The target is a DUF1364 domain-containing protein from Rhodobacterales.

Target sequence: MEAYRPHMNVKMRSEKVTDHAKGQPCTIRIASFVPGRQCSGQDTTVFTHFGGPTKGTSTKVSDFDGGFGCAVCHSIIDGPDKKAREYLFERYPAAVENRMRLSVSETLSILFRDGIITVDGAEIVGKL

Starting minibinder sequence: SNYLYKIYKYLIAVLEQLVAKKKPKGLKKAIELFLKYHKAMFTDEKAQNEFVKEMDKIAKKYLN

This is the structural model for those sequences.
């Protein structure tokens, strides 16, 4: 880390990456931590951005920092289910963070396996 | 945030720069390195340190 400092000035955004979420398994899988919730079917999967603490400041988030989320997991992490989100981050903050990191890994594995991210095909997104 | 979260943010920054500078071989190596270490890094500080060391080599080689 000391050799390179983090830079978030350039955000990778690709419609090929986010569109590939359709029909994929949920890689987030945090819904079951919330009483009365469970992951929905693969037909509900969308790309979910994780964001972090700056999400409410209009800062765009890289597609590298996200995963395939079913409707329920997406609603909790990047959508309107604030009650479930507050419950998870208050009660299971470490487990939720670990699931988001595992989701990035699982999602990247799928994108790499399916040829969406290739050594020659990575897109640069630096414009609005 | 904790050391593991900082490592994750470092990974994302390196991946973004490899794309921006059009370094596809570096991008492949960085992704493969992350996939190799991601599980071990949750519980093993030695794995965290090895990941950072190897990622620094990739960044130095391709982003200099």
């Amino acid at each position: 880390m000391e050799a390179y400092r983090p830079h978030m000035n350039v955000k990778m955004r690709s419609e090929k990456v986010t569109d590939h979420a359709k029909g994929q398994p949920c890689t987030i899988r945090i819904a079951s931590f919330v009483p009365g919730r469970q992951c929905s079917g693969q037909d509900t999967t969308v790309f979910t951005h994780f964001g972090g603490p700056t999400k409410g400041t209009s800062t765009k988030v890289s597609d590298f920092d996200g995963g395939f989320g079913c409707a329920v997991c997406h609603s909790i992490i990047d959508g309107p289910d604030k009650k479930a989100r507050e419950y998870l981050f208050e009660r299971y903050p470490a487990a939720v963070e670990n699931r988001m990191r595992l989701s990035v890994s699982e999602t990247l594995s799928i994108l790499f396996r399916d040829g969406i991210i290739t050594v020659d095909g990575a897109e640069i997104v630096g414009k609005l | 945030s904790n050391y593991l979260y900082k490592i994750y943010k470092y990974l994302i920054a390196v991946l973004e720069q490899l794309v921006a500078k059009k370094k596809p071989k570096g991008l492949k190596k960085a992704i493969e390195l992350f996939l190799k270490y991601h599980k071990a890094m949750f519980t093993d500080e030695k794995a965290q340190n090895e990941f950072v060391k190897e990622m620094d080599k990739i960044a130095k080689k391709y982003l200099n």

Every structure and binding outcome here is a computed prediction, and none has been measured in an experiment.

The first mutant changes the binder's Lys28 to Trp and Val52 to Leu. Lys28, in helix 2, lies against target Phe112, and Val52, in helix 3, against target Met1. The pair is predicted to bind worse than the starting design. The mutant cannot be placed reliably on the target, so there are no new contacts to show which larger side chain is responsible.

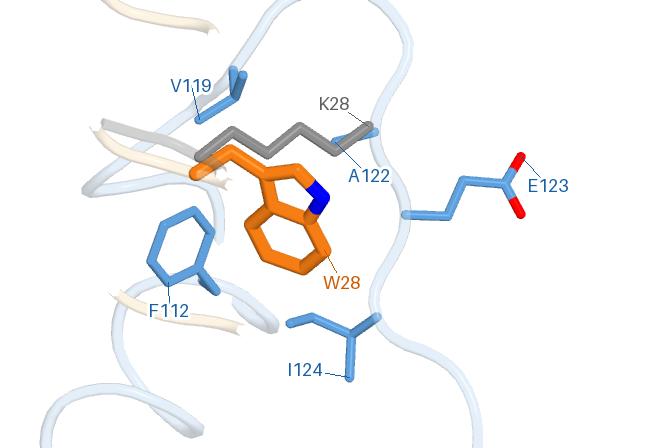
Binder Lys28 to Trp near target Phe112, Val119 and Ile124, with the old side chain gray, the new one orange and target residues blue. These views use one predicted model apiece and draw its polar contacts as dashes; the text counts only contacts that most of the models share.

In binder helix 1, Tyr5 to Phe comes with Glu16 to Arg. Tyr5 only grazes target Glu97 and Arg101, whereas Glu16 rests on target Lys11 and Phe64 and hydrogen-bonds to Ser62. The predicted effect is strongly negative, and no dependable binding mode emerges. Reversing a charge beside a target lysine seems a likelier cause than losing a peripheral hydroxyl, though the two are not separated.

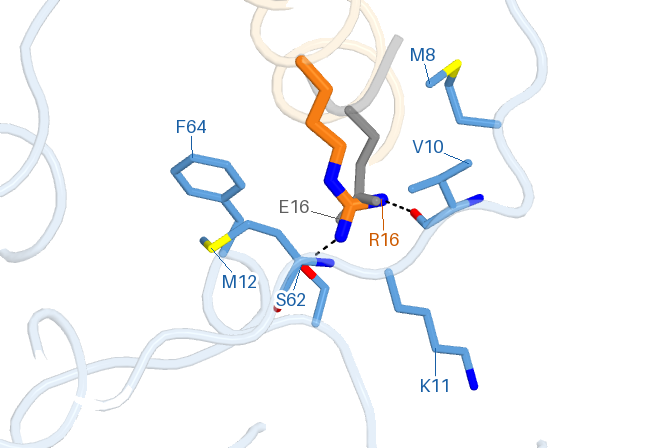
Binder Glu16 to Arg, with target Lys11, Ser62 and Phe64.

Another mutant of the starting design pairs Glu16 to Leu, at that same site, with Asp56 to Glu in helix 3, where the aspartate hydrogen-bonds to the backbone of target Met1. It is predicted to bind much worse, and its placement is uncertain. Leucine cannot hydrogen-bond to target Ser62, and a longer acid may overshoot its backbone partner, so either substitution could contribute.

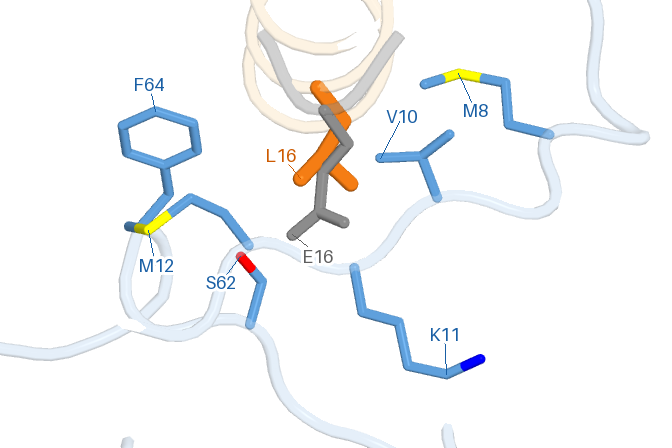
Binder Glu16 to Leu among target Val10, Lys11, Ser62 and Phe64.

Phe42 to Glu replaces a helix 2 ring that sits against target Asn98, Arg101 and Leu102. This single substitution is predicted to destabilize the complex greatly, leaving no well-defined arrangement. A salt bridge to target Arg101 might look possible, but the site probably needs a nonpolar face to cover the leucine and the arginine's aliphatic stem.

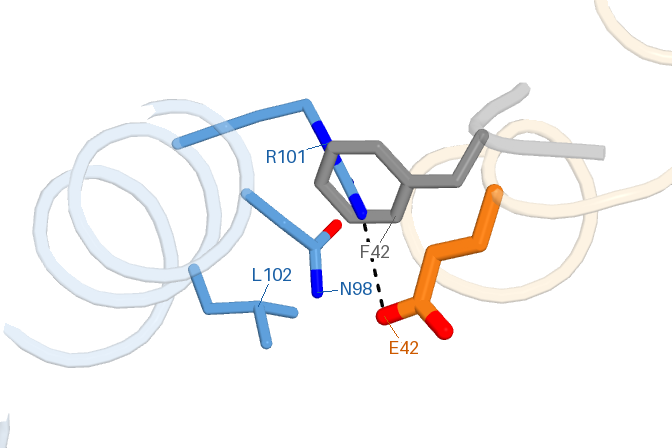
Binder Phe42 to Glu beside target Asn98, Arg101 and Leu102.

Next come Ala20 to Val and Pro24 to Met. Binder Ala20, in helix 1, just brushes target Ile124, and Pro24, in the following loop, touches target Val119. Together they are predicted to impair binding. With no trustworthy geometry for the mutant, I can only suggest that valine suits the helix less well or that the loop misses proline's rigidity.

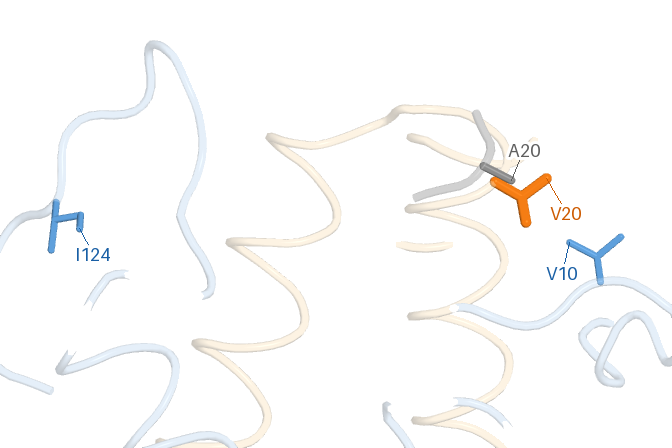
Binder Ala20 to Val, with target Val10 and Ile124.

His38 to Tyr alters a helix 2 residue that contacts target Leu102 and Ser105. The mutant is predicted to bind worse than the starting design. Its contacts are unresolved, but the longer tyrosine may not fit where the compact, polar imidazole meets the target helix.

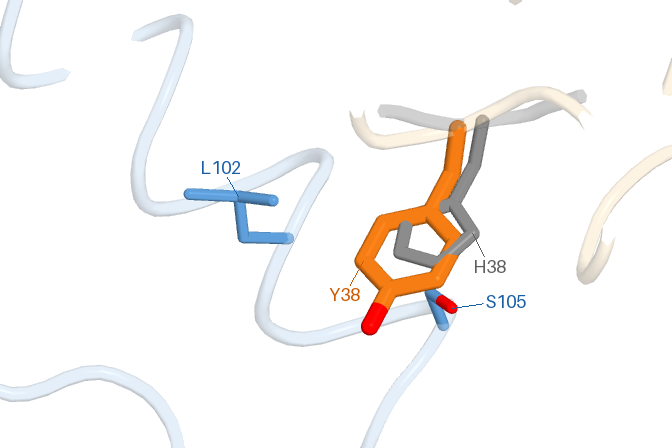
Binder His38 to Tyr next to target Leu102 and Ser105.

Tyr10 to Lys removes a helix 1 ring lying on target Met1 and Tyr4. Predicted binding is essentially unchanged, and the starting sequence remains the best design so far. The lysine still reaches target Met1, but gives up Tyr4 and sits near the like charge of Arg5, while binder Tyr3 loses its contact with target Met1. These apparent losses cost little, perhaps because the target's N-terminal loop is adaptable.

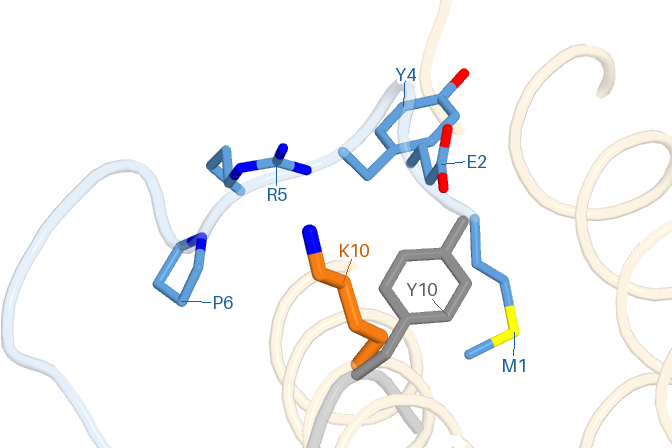
Binder Tyr10 to Lys alongside target Met1, Tyr4 and Arg5.

Pro24 to Ile and Phe42 to Tyr revisit the binder's loop contact with target Val119 and its ring against target Asn98, Arg101 and Leu102. The predicted effect is negative, with no convincing docked structure. The setback is smaller than with glutamate at position 42, which fits a preference for a ring, but either the added hydroxyl or the lost proline could account for it.

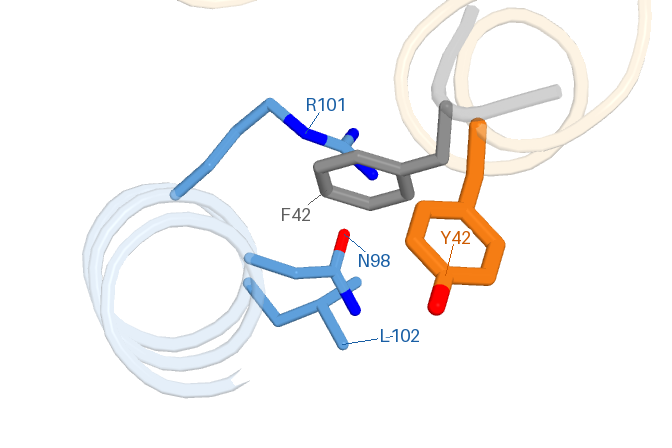
Binder Phe42 to Tyr, with target Asn98, Arg101 and Leu102.

Ile31 to Ala shortens a helix 2 side chain that makes only glancing contact with target Ile117. This mutant is predicted to bind much better and becomes the best design so far. Binder Ala31 and Leu15 now both meet target Phe112, while binder Lys28 leaves it. Binder Tyr8 trades its packing and hydrogen bond with target Asp65 for contact with Ser105, and binder Glu16 gains target Val10. The isoleucine probably acts as a wedge, and removing it lets the helices settle around the target's phenylalanine.

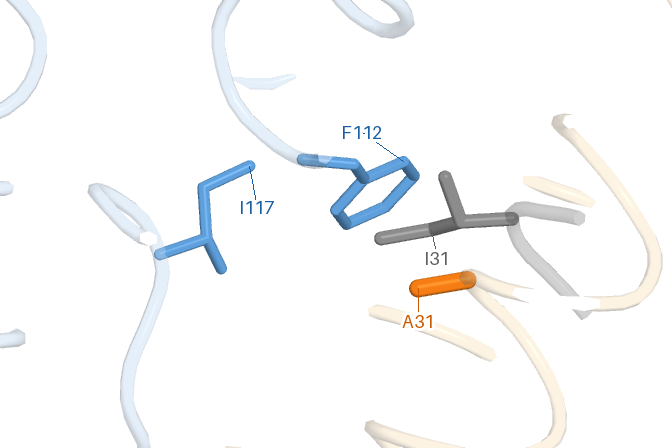
Binder Ile31 to Ala beside target Phe112 and Ile117.

With Ala31 carried forward, Lys23 to Trp is combined with Asp56 to Met. Binder Lys23, in the loop, skims target Val119, and Asp56 now rests on target Ala3. The substitutions are predicted to impair binding severely. No reliable complex is available to explain this, though both put large hydrophobic groups in place of charges that may be partly exposed to water.

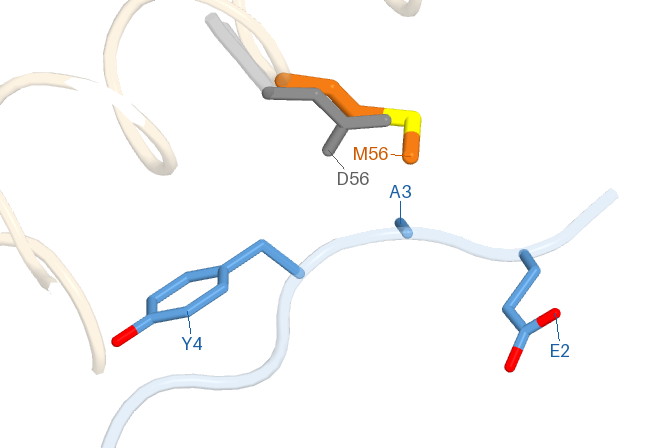
Binder Asp56 to Met near target Glu2, Ala3 and Tyr4, with the mutant laid onto the earlier design's pose.

Ala13 to Ser, in helix 1, and Lys23 to Gln, in the loop, change binder residues that scarcely reach target Pro6 and Val119, respectively. The pair is predicted to improve binding, and both join Ala31 in the best design so far. The new side chains touch those partners just as lightly. Meanwhile binder Glu16 loses target Val10, and binder Leu63 loses a backbone hydrogen bond to target Tyr4, so the contacts do not explain the gain.

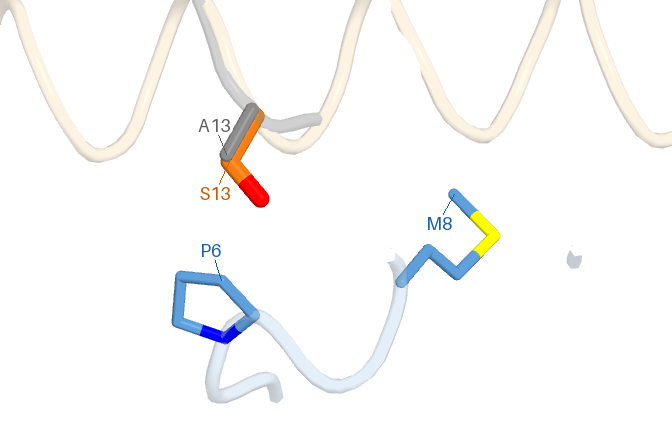
Binder Ala13 to Ser, with target Pro6 and Met8.

On this background, Gln17 to Ile changes a helix 1 contact with target Met8, and Ala31 to Leu changes the residue against target Phe112. The complex is predicted to be strongly destabilized, and the binder finds no clear position. Renewed crowding at position 31 would agree with alanine's advantage over isoleucine, although the substitution at 17 may share the blame.

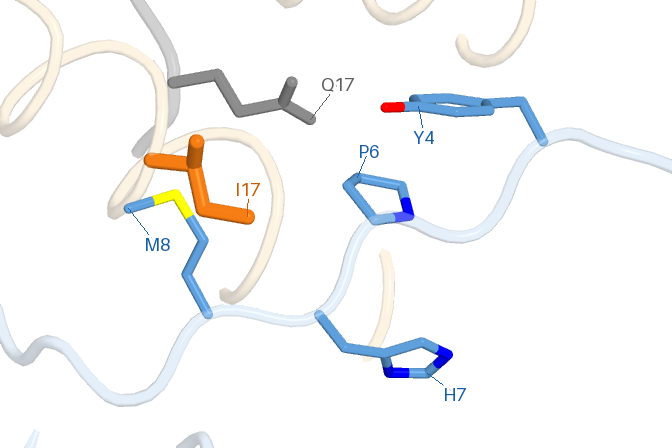
Binder Gln17 to Ile near target Pro6, His7 and Met8.

Ile12 to Phe and Glu16 to Ile lie a turn apart on binder helix 1. Ile12 contacts target Phe64 and Asp65, while Glu16 lies against target Phe64 and Ser62 and hydrogen-bonds to the serine. This mutant is predicted to bind far worse than the best design so far. Its interface cannot be read with confidence, but it is the third large loss involving Glu16, which points toward the missing carboxylate.

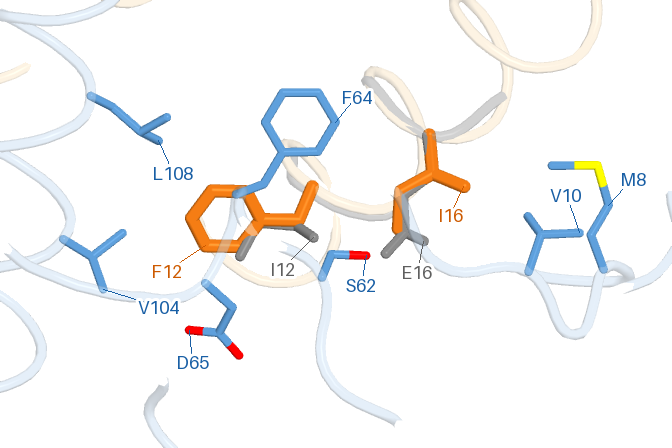
Binder Ile12 to Phe and Glu16 to Ile near target Ser62, Phe64 and Asp65, with the mutant laid onto the earlier design's pose.

Ile12 to Phe is then paired with Gln17 to Asn, changing the binder's contacts with target Phe64 and Asp65 and with target Met8, respectively. The predicted effect is positive, and both substitutions enter the best design so far. Phe12 keeps the old partners and extends to target Val104, while Asn17 touches target Pro6 and Met8 and hydrogen-bonds to the Met8 backbone.

Elsewhere, binder Tyr10 gains a hydrogen bond to the backbone of target Tyr4, and binder Val14 and Glu16 pick up target Pro6 and Val10, respectively. Binder Tyr8 loses target Ser105, and binder Lys9 loses its salt bridge to target Asp65. Fuller packing and a better-held target loop plausibly outweigh these losses, though neither substitution can take sole credit. That Phe12 is accommodated here further implicates Glu16 to Ile in the preceding mutant.

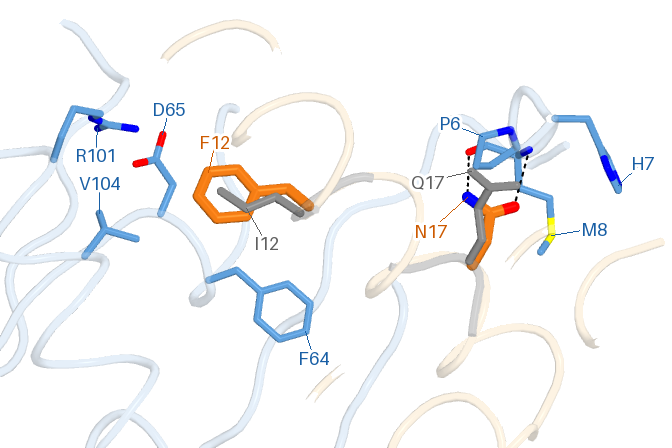
Binder Ile12 to Phe and Gln17 to Asn, with target Pro6, Met8, Phe64, Asp65 and Val104.

Asn17 to Gln lengthens the binder amide that bonds to the backbone of target Met8, and Phe42 to Glu replaces the ring now lying on target Arg101, Leu102 and Ser105. The combination is predicted to impair binding greatly. The binder shifts to a different pose, where Gln17 has no consistent partner and Glu42 only grazes target His74 and Asp78. Since Phe42 to Glu is very damaging alone, it is the likely main cause.

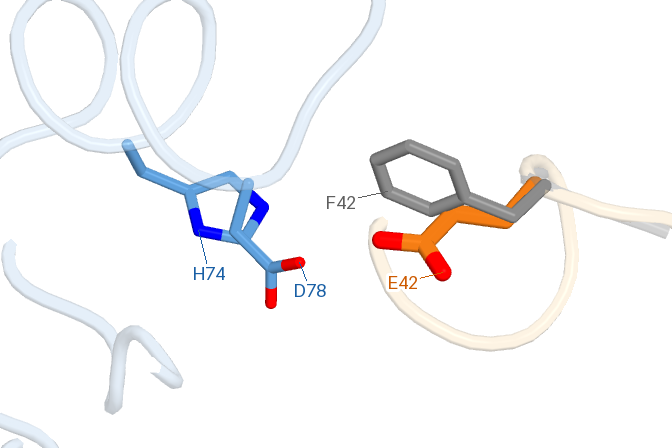
Binder Phe42 to Glu near target His74 and Asp78, with the old binder laid onto the new pose.

Lys22 to Met removes the charge from a binder loop residue that leans on target Val119. The mutant is predicted to bind much worse than the best design so far, and its position on the target is undetermined. Methionine should suit a valine neighbor, so that contact offers no explanation; the loop may depend on a charged, solvated tip here.

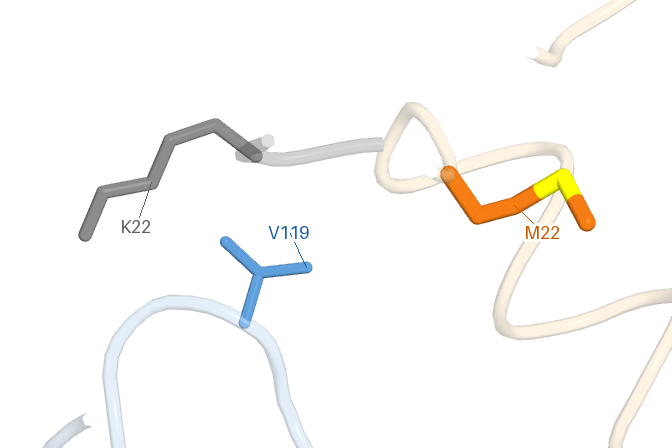
Binder Lys22 to Met beside target Val119, with the mutant laid onto the earlier design's pose.

The best design overall carries Ile12 to Phe, Ala13 to Ser, Gln17 to Asn, Lys23 to Gln and Ile31 to Ala. It is predicted to bind far better than the starting design, with a confidently modelled interface.

Final sequence: SNYLYKIYKYLFSVLENLVAKKQPKGLKKAAELFLKYHKAMFTDEKAQNEFVKEMDKIAKKYLN

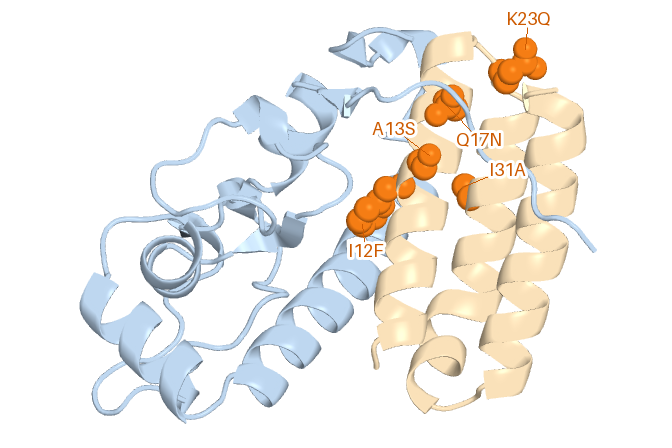
The whole final complex, with the target pale blue, the binder pale orange and the side chains that differ from the start as orange spheres.

For this target, the predictions favor a binder whose helix 2 fits closely along the target helix bearing Arg101 and Phe112. That calls for a small residue at binder position 31 against target Phe112, and a phenylalanine at 42 over target Arg101 and Leu102. Histidine is preferred to tyrosine at 38, where it ends up hydrogen-bonded to target Ser105. Binder Phe34 and Leu35 fill out this face, though neither is varied.

On helix 1, the predictions favor glutamate at 16, hydrogen-bonded to target Ser62 and lying beside Lys11 and Phe64. They also favor, as a pair, an aromatic ring at 12 spanning target Phe64 and Val104 and a short amide at 17 that meets the backbone of target Met8. Helix 3 holds the target's N-terminal loop around Tyr4, and binder Asp56 is worth keeping there, although it is only ever changed alongside another residue.

The predictions argue against bulk at binder position 31, an acid at 42, and a hydrophobic or positive residue at 16. They also counsel care in the loop beside target Val119: every mutant that puts a large hydrophobic side chain at binder position 22, 23 or 24 is predicted to bind worse, though only Lys22 to Met is tested alone.